Our starting design is a nanobody that lies across the strands of its target, the beta-lactamase-inhibitor-like PepSY-like domain-containing protein from Niastella yeongjuensis.

Here is the target: MEEKIADNVQKKFSKNFPGITGEVWATLRNGYEVVFKNGKVQNRVFLTRKGNIKYQISYYTEAELPADVRKRVKSEFFDYNIFCVQEINYNQAKIYLVTLEDKTTWKVLRLDDNEMEVYKEFVKG

And here is the nanobody: QVQLVESGGGLVQPGRSLRLSCAASGYLIGFAFAAWYRQAPGKQRELVASIFGEDKTLYADSVKGRFTISRDNGKNTVYLQMNSLKPEDTAVYYCNVDFLGYWGQGTQVTVSS

Computed backbone of the complex, before any changes:
Amino acid sequence: MEEKIADNVQKKFSKNFPGITGEVWATLRNGYEVVFKNGKVQNRVFLTRKGNIKYQISYYTEAELPADVRKRVKSEFFDYNIFCVQEINYNQAKIYLVTLEDKTTWKVLRLDDNEMEVYKEFVKG
Amino acid sequence: QVQLVESGGGLVQPGRSLRLSCAASGYLIGFAFAAWYRQAPGKQRELVASIFGEDKTLYADSVKGRFTISRDNGKNTVYLQMNSLKPEDTAVYYCNVDFLGYWGQGTQVTVSS
């Protein structure tokens, strides 16, 4: 379903993310959500009614994970495969959710500048 | 407000198939991490299958080859195709997207003779 999005919001989106095509929009109560590809990184952006970015989630795999973050993860979880990454940018803060797996378990790590913790974990079954 | 609604469960005989649906509203699934989990009585909730990005998938060994996770972004829906069902697949099945902080009511799957 094609969404009608206010002109000022579309202009601000294009300014922040030049050259993006194929983006998908949804109208929400307090603004807009847009999902799009940018190279090997997939993105979700929430825009206010005025077109300002409230948050952005970037989705990618280990290949796109910053080297310093990967090093922090591997320093403790060297035995795990990095399945995927969700990078959350909200209120000038950056949080990484790094999904790890081995044969029987699945974990999500949450990292910010200072801390790394196991956020979720499940047995596979 | 974000809602995830699971459906498609039922009572079936061993060897039959079911297709579960997870319809999202208030949140575009897009390329998000989406997963199906299941919980049998007296057991912890376990990861069954996940899908990420275009087509990256992961399955529990117990369901590999029998279950297929997929999504249709035009319908904002994640699916779990369950073939060759066994009694040990009996559980309430839940979906989740991007580790959103709540679970729906789930959909019951019962496999019995």

Every structure and binding outcome we discuss comes from a computer prediction, with nothing measured. Residues are numbered straight along each chain, without an antibody scheme.

In CDR1, the binder's L28 rests on the target's V24, A26, E33 and V35. In CDR2, F52 covers target Y59, Y60, F83 and C84. In CDR3, D98 forms a salt bridge with target R44, while the framework around L47 runs alongside the target's tail, V123 to G125. Each trial changes the best design so far, which we call the parent.

Trial 1 is L58R, in CDR2. In this variant, the binder's predicted hold on the target is stronger. The leucine lay against target F83, E101 and K124. Arginine stays on F83, reaches W106 and forms a salt bridge with E101. Its long stem and charged tip plausibly suit a spot where aromatic rings adjoin an acid. This becomes the parent.

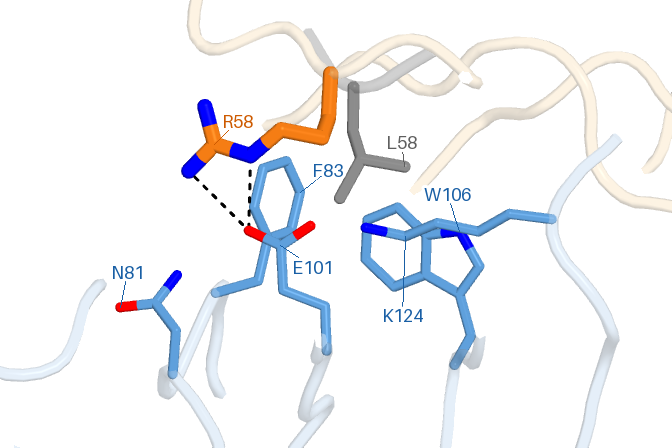
L58R is shown with the old side chain in gray, the new one in orange, and target residues including F83, E101 and W106 in blue. The close-ups each come from a single predicted structure, whose polar contacts are dashed; the text goes by what most predictions agree on, which may be fewer bonds.

Trial 2 combines I29W and A32W in CDR1 with K56T in CDR2. The variant shows poorer predicted binding. The tryptophans find contacts, W29 with target V24 and V35, and W32 with Q42 as well as Y59. But the binder's Y27 and L28 lose hydrogen bonds to target R44 and E33, and T56 lacks the lysine's bond to the F83 backbone. The added bulk may be displacing CDR1.

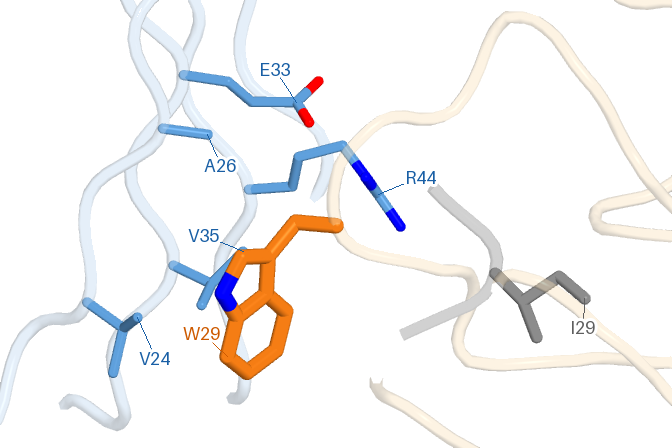
I29W is shown near target V24, V35 and R44, with the old binder laid onto the new pose.

Trial 3 makes K56R and R58Y in CDR2, and D98E in CDR3. Relative to the parent, these swaps make a far poorer predicted binder. The complex cannot be placed reliably, so we have no new contacts to read. Tyrosine cannot keep the salt bridge to target E101, and a longer acid may fit badly beside target R44, but we cannot separate the causes.

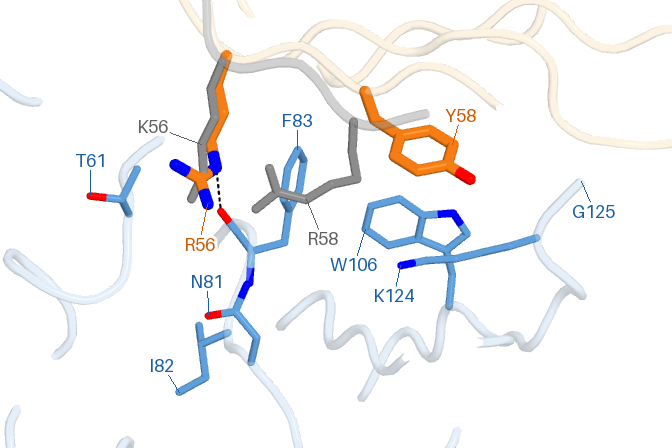
R58Y and K56R are shown with target residues including T61, F83 and W106.

Trial 4 brings together Y27L, T57L and D98N, one in each loop. In this model, they appear to leave the binder much worse at binding. The aspartate engaged target R44, Y59 and Q86, whereas neutral asparagine keeps only a hydrogen bond to Y59. L27 merely grazes R44, where tyrosine made a hydrogen bond, and position 57 stays marginal. Loosening R44 from both sides is a likely explanation.

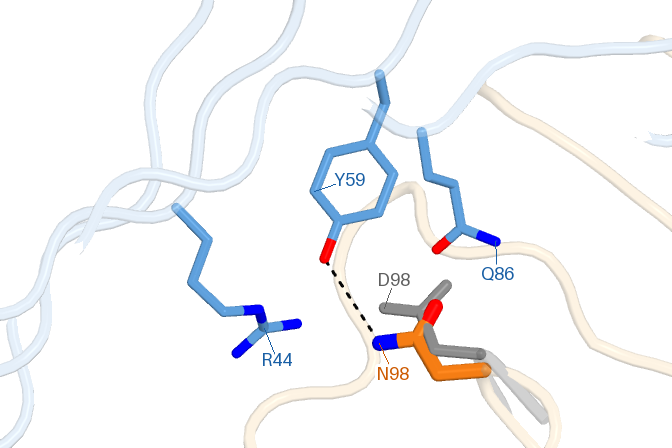
D98N is shown with target R44, Y59 and Q86.

Trial 5 is a single swap in CDR2, F52Y. The model suggests that it leaves affinity lower than before. The ring still covers target Y59, Y60, F83 and C84, and it even adds hydrogen bonds to the backbone of Y60 and V85. Elsewhere, the binder's F99 leaves target F122. The contacts don't readily explain the result, though burying a hydroxyl can cost more than its bonds repay.

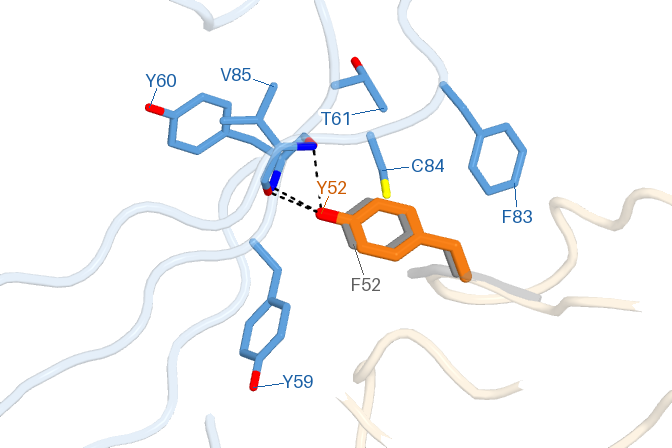
F52Y is shown among target Y59, Y60, F83, C84 and V85.

Trial 6 takes Y27S and L28W in CDR1, with K56F in CDR2. Here the binder's modelled hold on the target is weaker. Serine hardly reaches target R44. Tryptophan finds no stable contact, where leucine sat on target V24, W25, A26, E33 and V35, and the binder's I29 takes over part of that patch. F56 touches target T61 and F83 but loses the backbone bond. Perhaps tryptophan is too large for the leucine's seat.

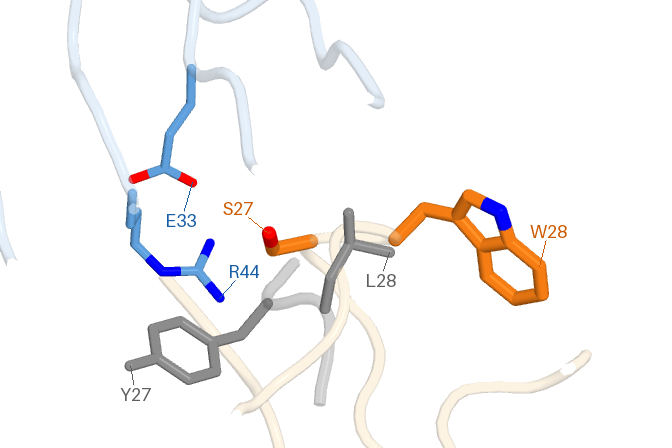
L28W and Y27S are shown near target E33 and R44, with the old binder laid onto the new pose.

Trial 7 has S50A and F52W in CDR2, and F99Y in CDR3. This variant shows poorer binding in the prediction. Alanine retreats from target W106, and W52 keeps F83 and C84 but gives up Y59 and Y60. Y99 hydrogen-bonds to target T99 while leaving K120 and F122. The binder's K56 also comes away from target F83, so the cost may be spread across both loops.

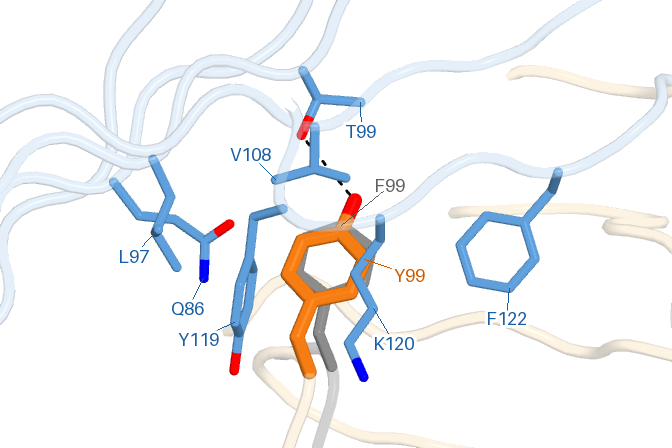
F99Y is shown with target Q86, T99, V108, K120 and F122.

Trial 8 tries F33P and A34V in CDR1, with K56N in CDR2. Compared with the parent, this is predicted to be a roughly equivalent binder. Proline trades target F83 for Y59 and Q86 and keeps C84. Position 34 stays out of contact, and N56 touches F83 without the backbone bond. Notice that the binder's D98 loses target R44 and Y59 but bonds to T99, so its salt bridge may be replaceable. The parent stays.

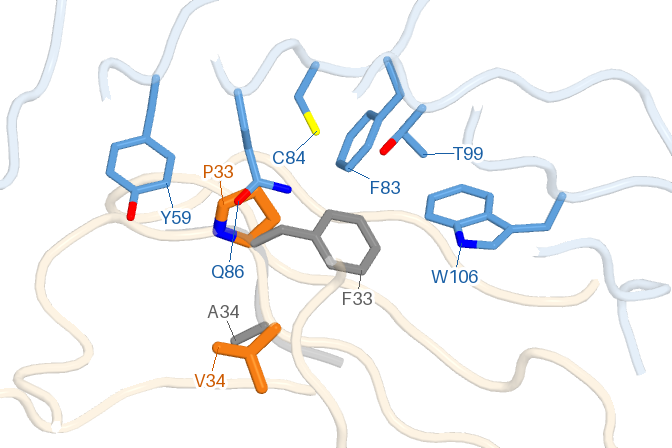
F33P and A34V are shown near target Y59, F83, C84 and Q86.

Trial 9 takes F99Y by itself. In this model, it appears to leave the binder worse at binding. Tyrosine retains the phenylalanine's contacts with target V108, K120 and F122, and adds a hydrogen bond to target T99. However, the binder's Y27 and D98 lose their hydrogen bonds to target R44 and Q86. Accommodating the hydroxyl may shift the binder enough to disturb them.

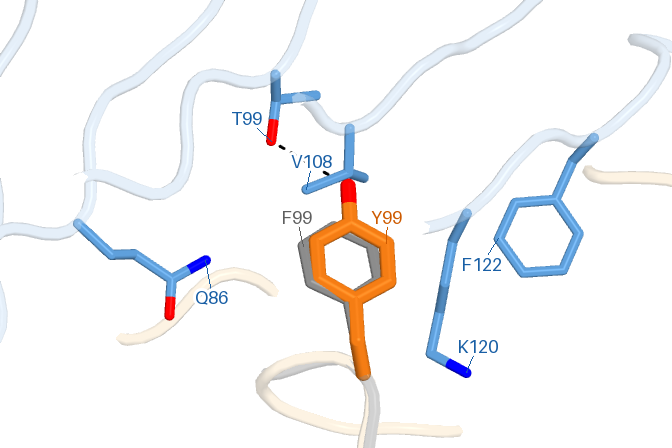
F99Y is shown beside target T99, V108, K120 and F122.

Trial 10 combines F31T and A32W in CDR1 with T57W in CDR2. The model suggests affinity far lower than before. T31 hydrogen-bonds to target Q42, where the ring used to rest. W32 spreads beyond Y59 onto V35, Q42 and R44, while W57 finds no steady partner. The binder's E54 loses its salt bridge to target K37, and F33 leaves C84. Both variants carrying A32W have fared worse, which hints at crowding without isolating it.

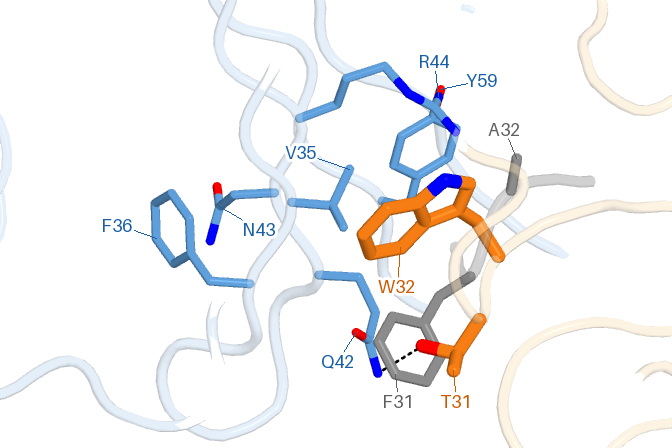
A32W and F31T are shown with target V35, Q42, R44 and Y59.

Trial 11 is F33P alone. The binder's predicted hold on the target is essentially unchanged. Again proline meets target Y59, C84 and Q86, in place of the ring's F83 and C84. The binder's S50 now touches F83, and F99 moves from target K120 and F122 toward T99. Position 33 apparently does not need an aromatic ring. With nothing gained, we keep the parent.

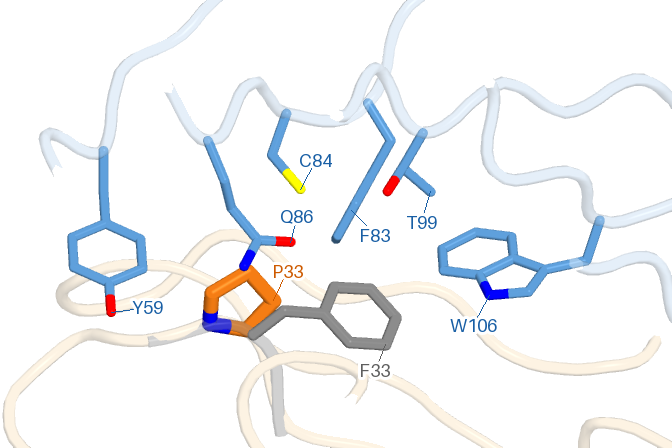
F33P is shown with target Y59, F83, C84 and Q86.

Trial 12 makes Y27Q and L28E in CDR1, and D98S in CDR3. The variant shows much poorer predicted binding. Q27 loses target R44. E28 keeps a backbone bond to R44 but abandons the leucine's patch, where an acid would face both nonpolar groups and the like charge of target E33. S98 bonds only to Q86. Losing the hydrophobic seat along with both side-chain links to R44 probably accounts for the drop.

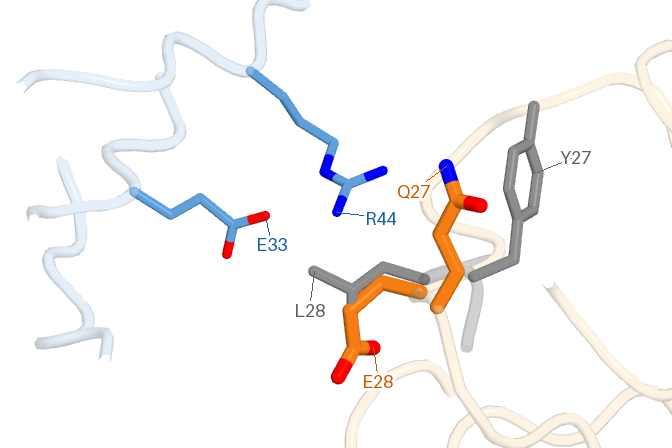
L28E and Y27Q are shown near target E33 and R44, with the old binder laid onto the new pose.

Trial 13 brings L28I and F33L in CDR1, with F99N in CDR3. Relative to the parent, these make a better predicted binder. Isoleucine preserves the leucine's contacts, and L33 holds target F83 and C84 as the ring did. N99 leaves K120 and F122, stays on V108 and hydrogen-bonds to Q86, which the binder's D98 now holds through a backbone bond. A compact amide may suit that polar neighbor, but no swap earns the credit alone. All three go into the new parent.

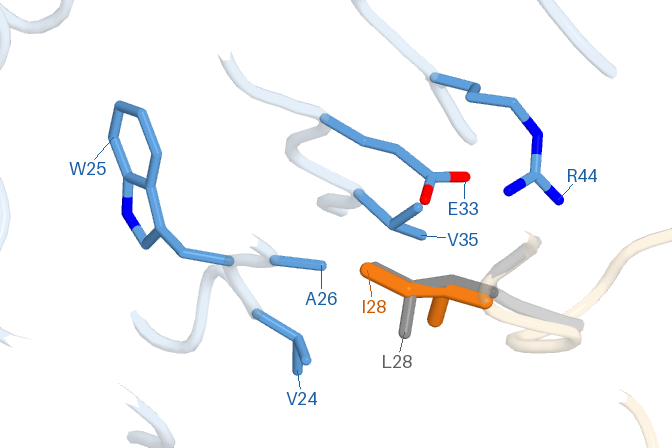
L28I is shown against target V24, W25, A26, E33, V35 and R44.

Trial 14 is F52L, in CDR2. In this model, it appears to leave the binder worse at binding. Leucine keeps target Y59, F83 and C84 but no longer reaches Y60 or T61, and the binder's A32 slips off Y59. In this pose, the smaller side chain probably leaves the site underfilled.

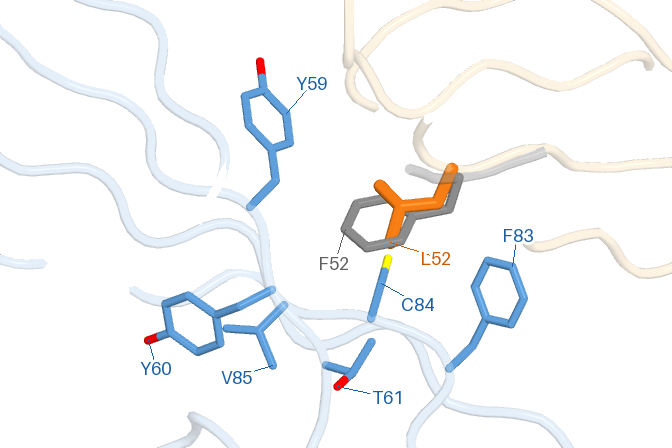
F52L is shown among target Y59, Y60, T61, F83 and C84.

Trial 15 combines F52L with G30R in CDR1 and G53N in CDR2. The model suggests that these leave affinity higher than before. Neither glycine had a steady contact. Now R30 makes a backbone hydrogen bond with target R44, and N53 bonds to Q42. L52 leaves the phenylalanine's site around F83 and C84, keeps Y59, and meets Q42 with both side chain and backbone.

Since F52L alone was unfavorable, the gain needs one or both glycine swaps, which may settle the loops in a new arrangement. This is now the parent.

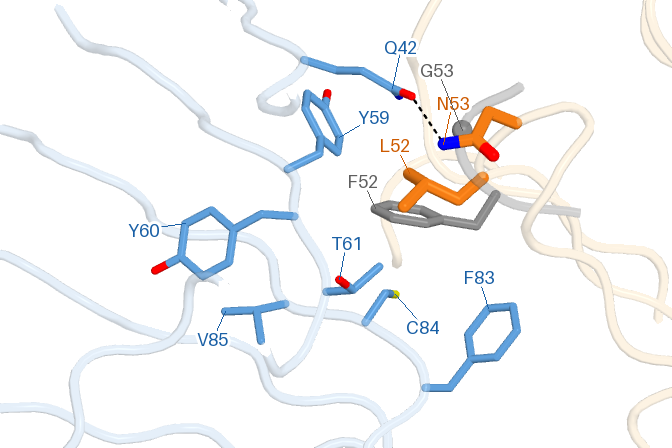
F52L and G53N are shown with target Q42, Y59, F83 and C84.

Trial 16 is I28K, in CDR1. In this variant, the binder's predicted hold is weaker. Lysine still touches target V24, A26 and E33, but loses W25, V35 and the backbone bond to E33, and it forms no salt bridge with that acid. The binder's Y27 also loses its hydrogen bond to target R44. The site seems to prefer a branched nonpolar group to a flexible charged one.

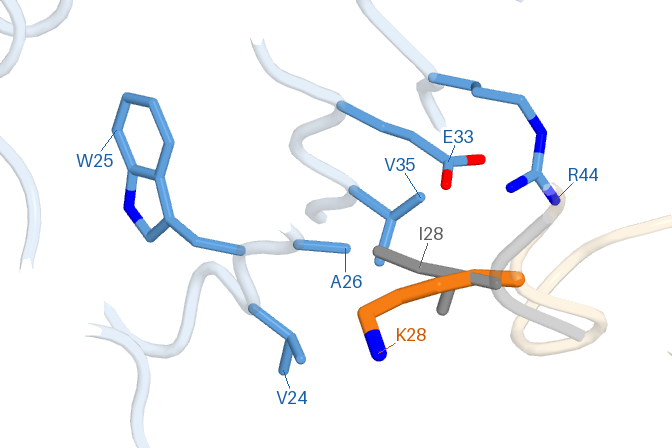
I28K is shown with target V24, W25, A26, E33, V35 and R44.

That leaves the design from trial 15 as the best overall, carrying L28I, G30R, F33L, F52L, G53N, L58R and F99N. It is predicted to bind far better than the start, with a confidently modelled interface.

Here is its sequence: QVQLVESGGGLVQPGRSLRLSCAASGYIIRFALAAWYRQAPGKQRELVASILNEDKTRYADSVKGRFTISRDNGKNTVYLQMNSLKPEDTAVYYCNVDNLGYWGQGTQVTVSS

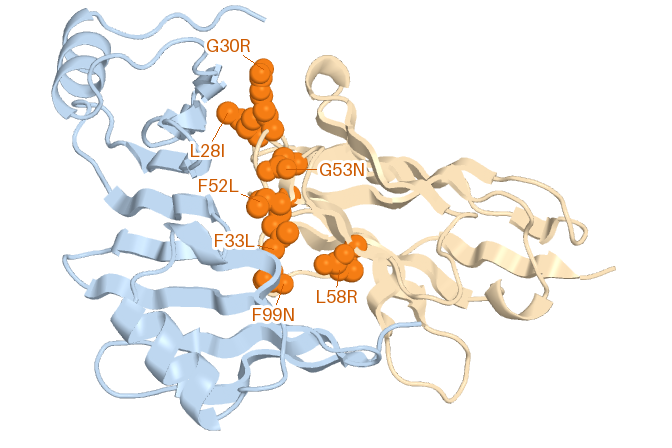
The final complex is shown with the target in pale blue, the binder in pale orange, and side chains that differ from the start as orange spheres.

So what does this target want? The predictions favor leucine or isoleucine at binder position 28, seated around target V24 and V35. They favor Y27 and D98 beside target R44, although those positions were only changed in groups. Arginine at 58, pairing with target E101 beside F83 and W106, is the one gain we can assign to a single swap. Throughout, the framework around L47 stays against the target's tail in the designs we keep.

At binder position 52, the predictions favor phenylalanine until R30 and N53 are present, when leucine works as part of a group that engages target Q42. Position 33 tolerates smaller nonpolar residues, and asparagine at 99 suits target Q86 in the combination tried. They argue against charge at 28, tyrosine at 52 or 99 and, less certainly, tryptophans in CDR1. Above all, an added hydrogen bond is not enough: we have to ask what the neighboring residues give up to make room for it.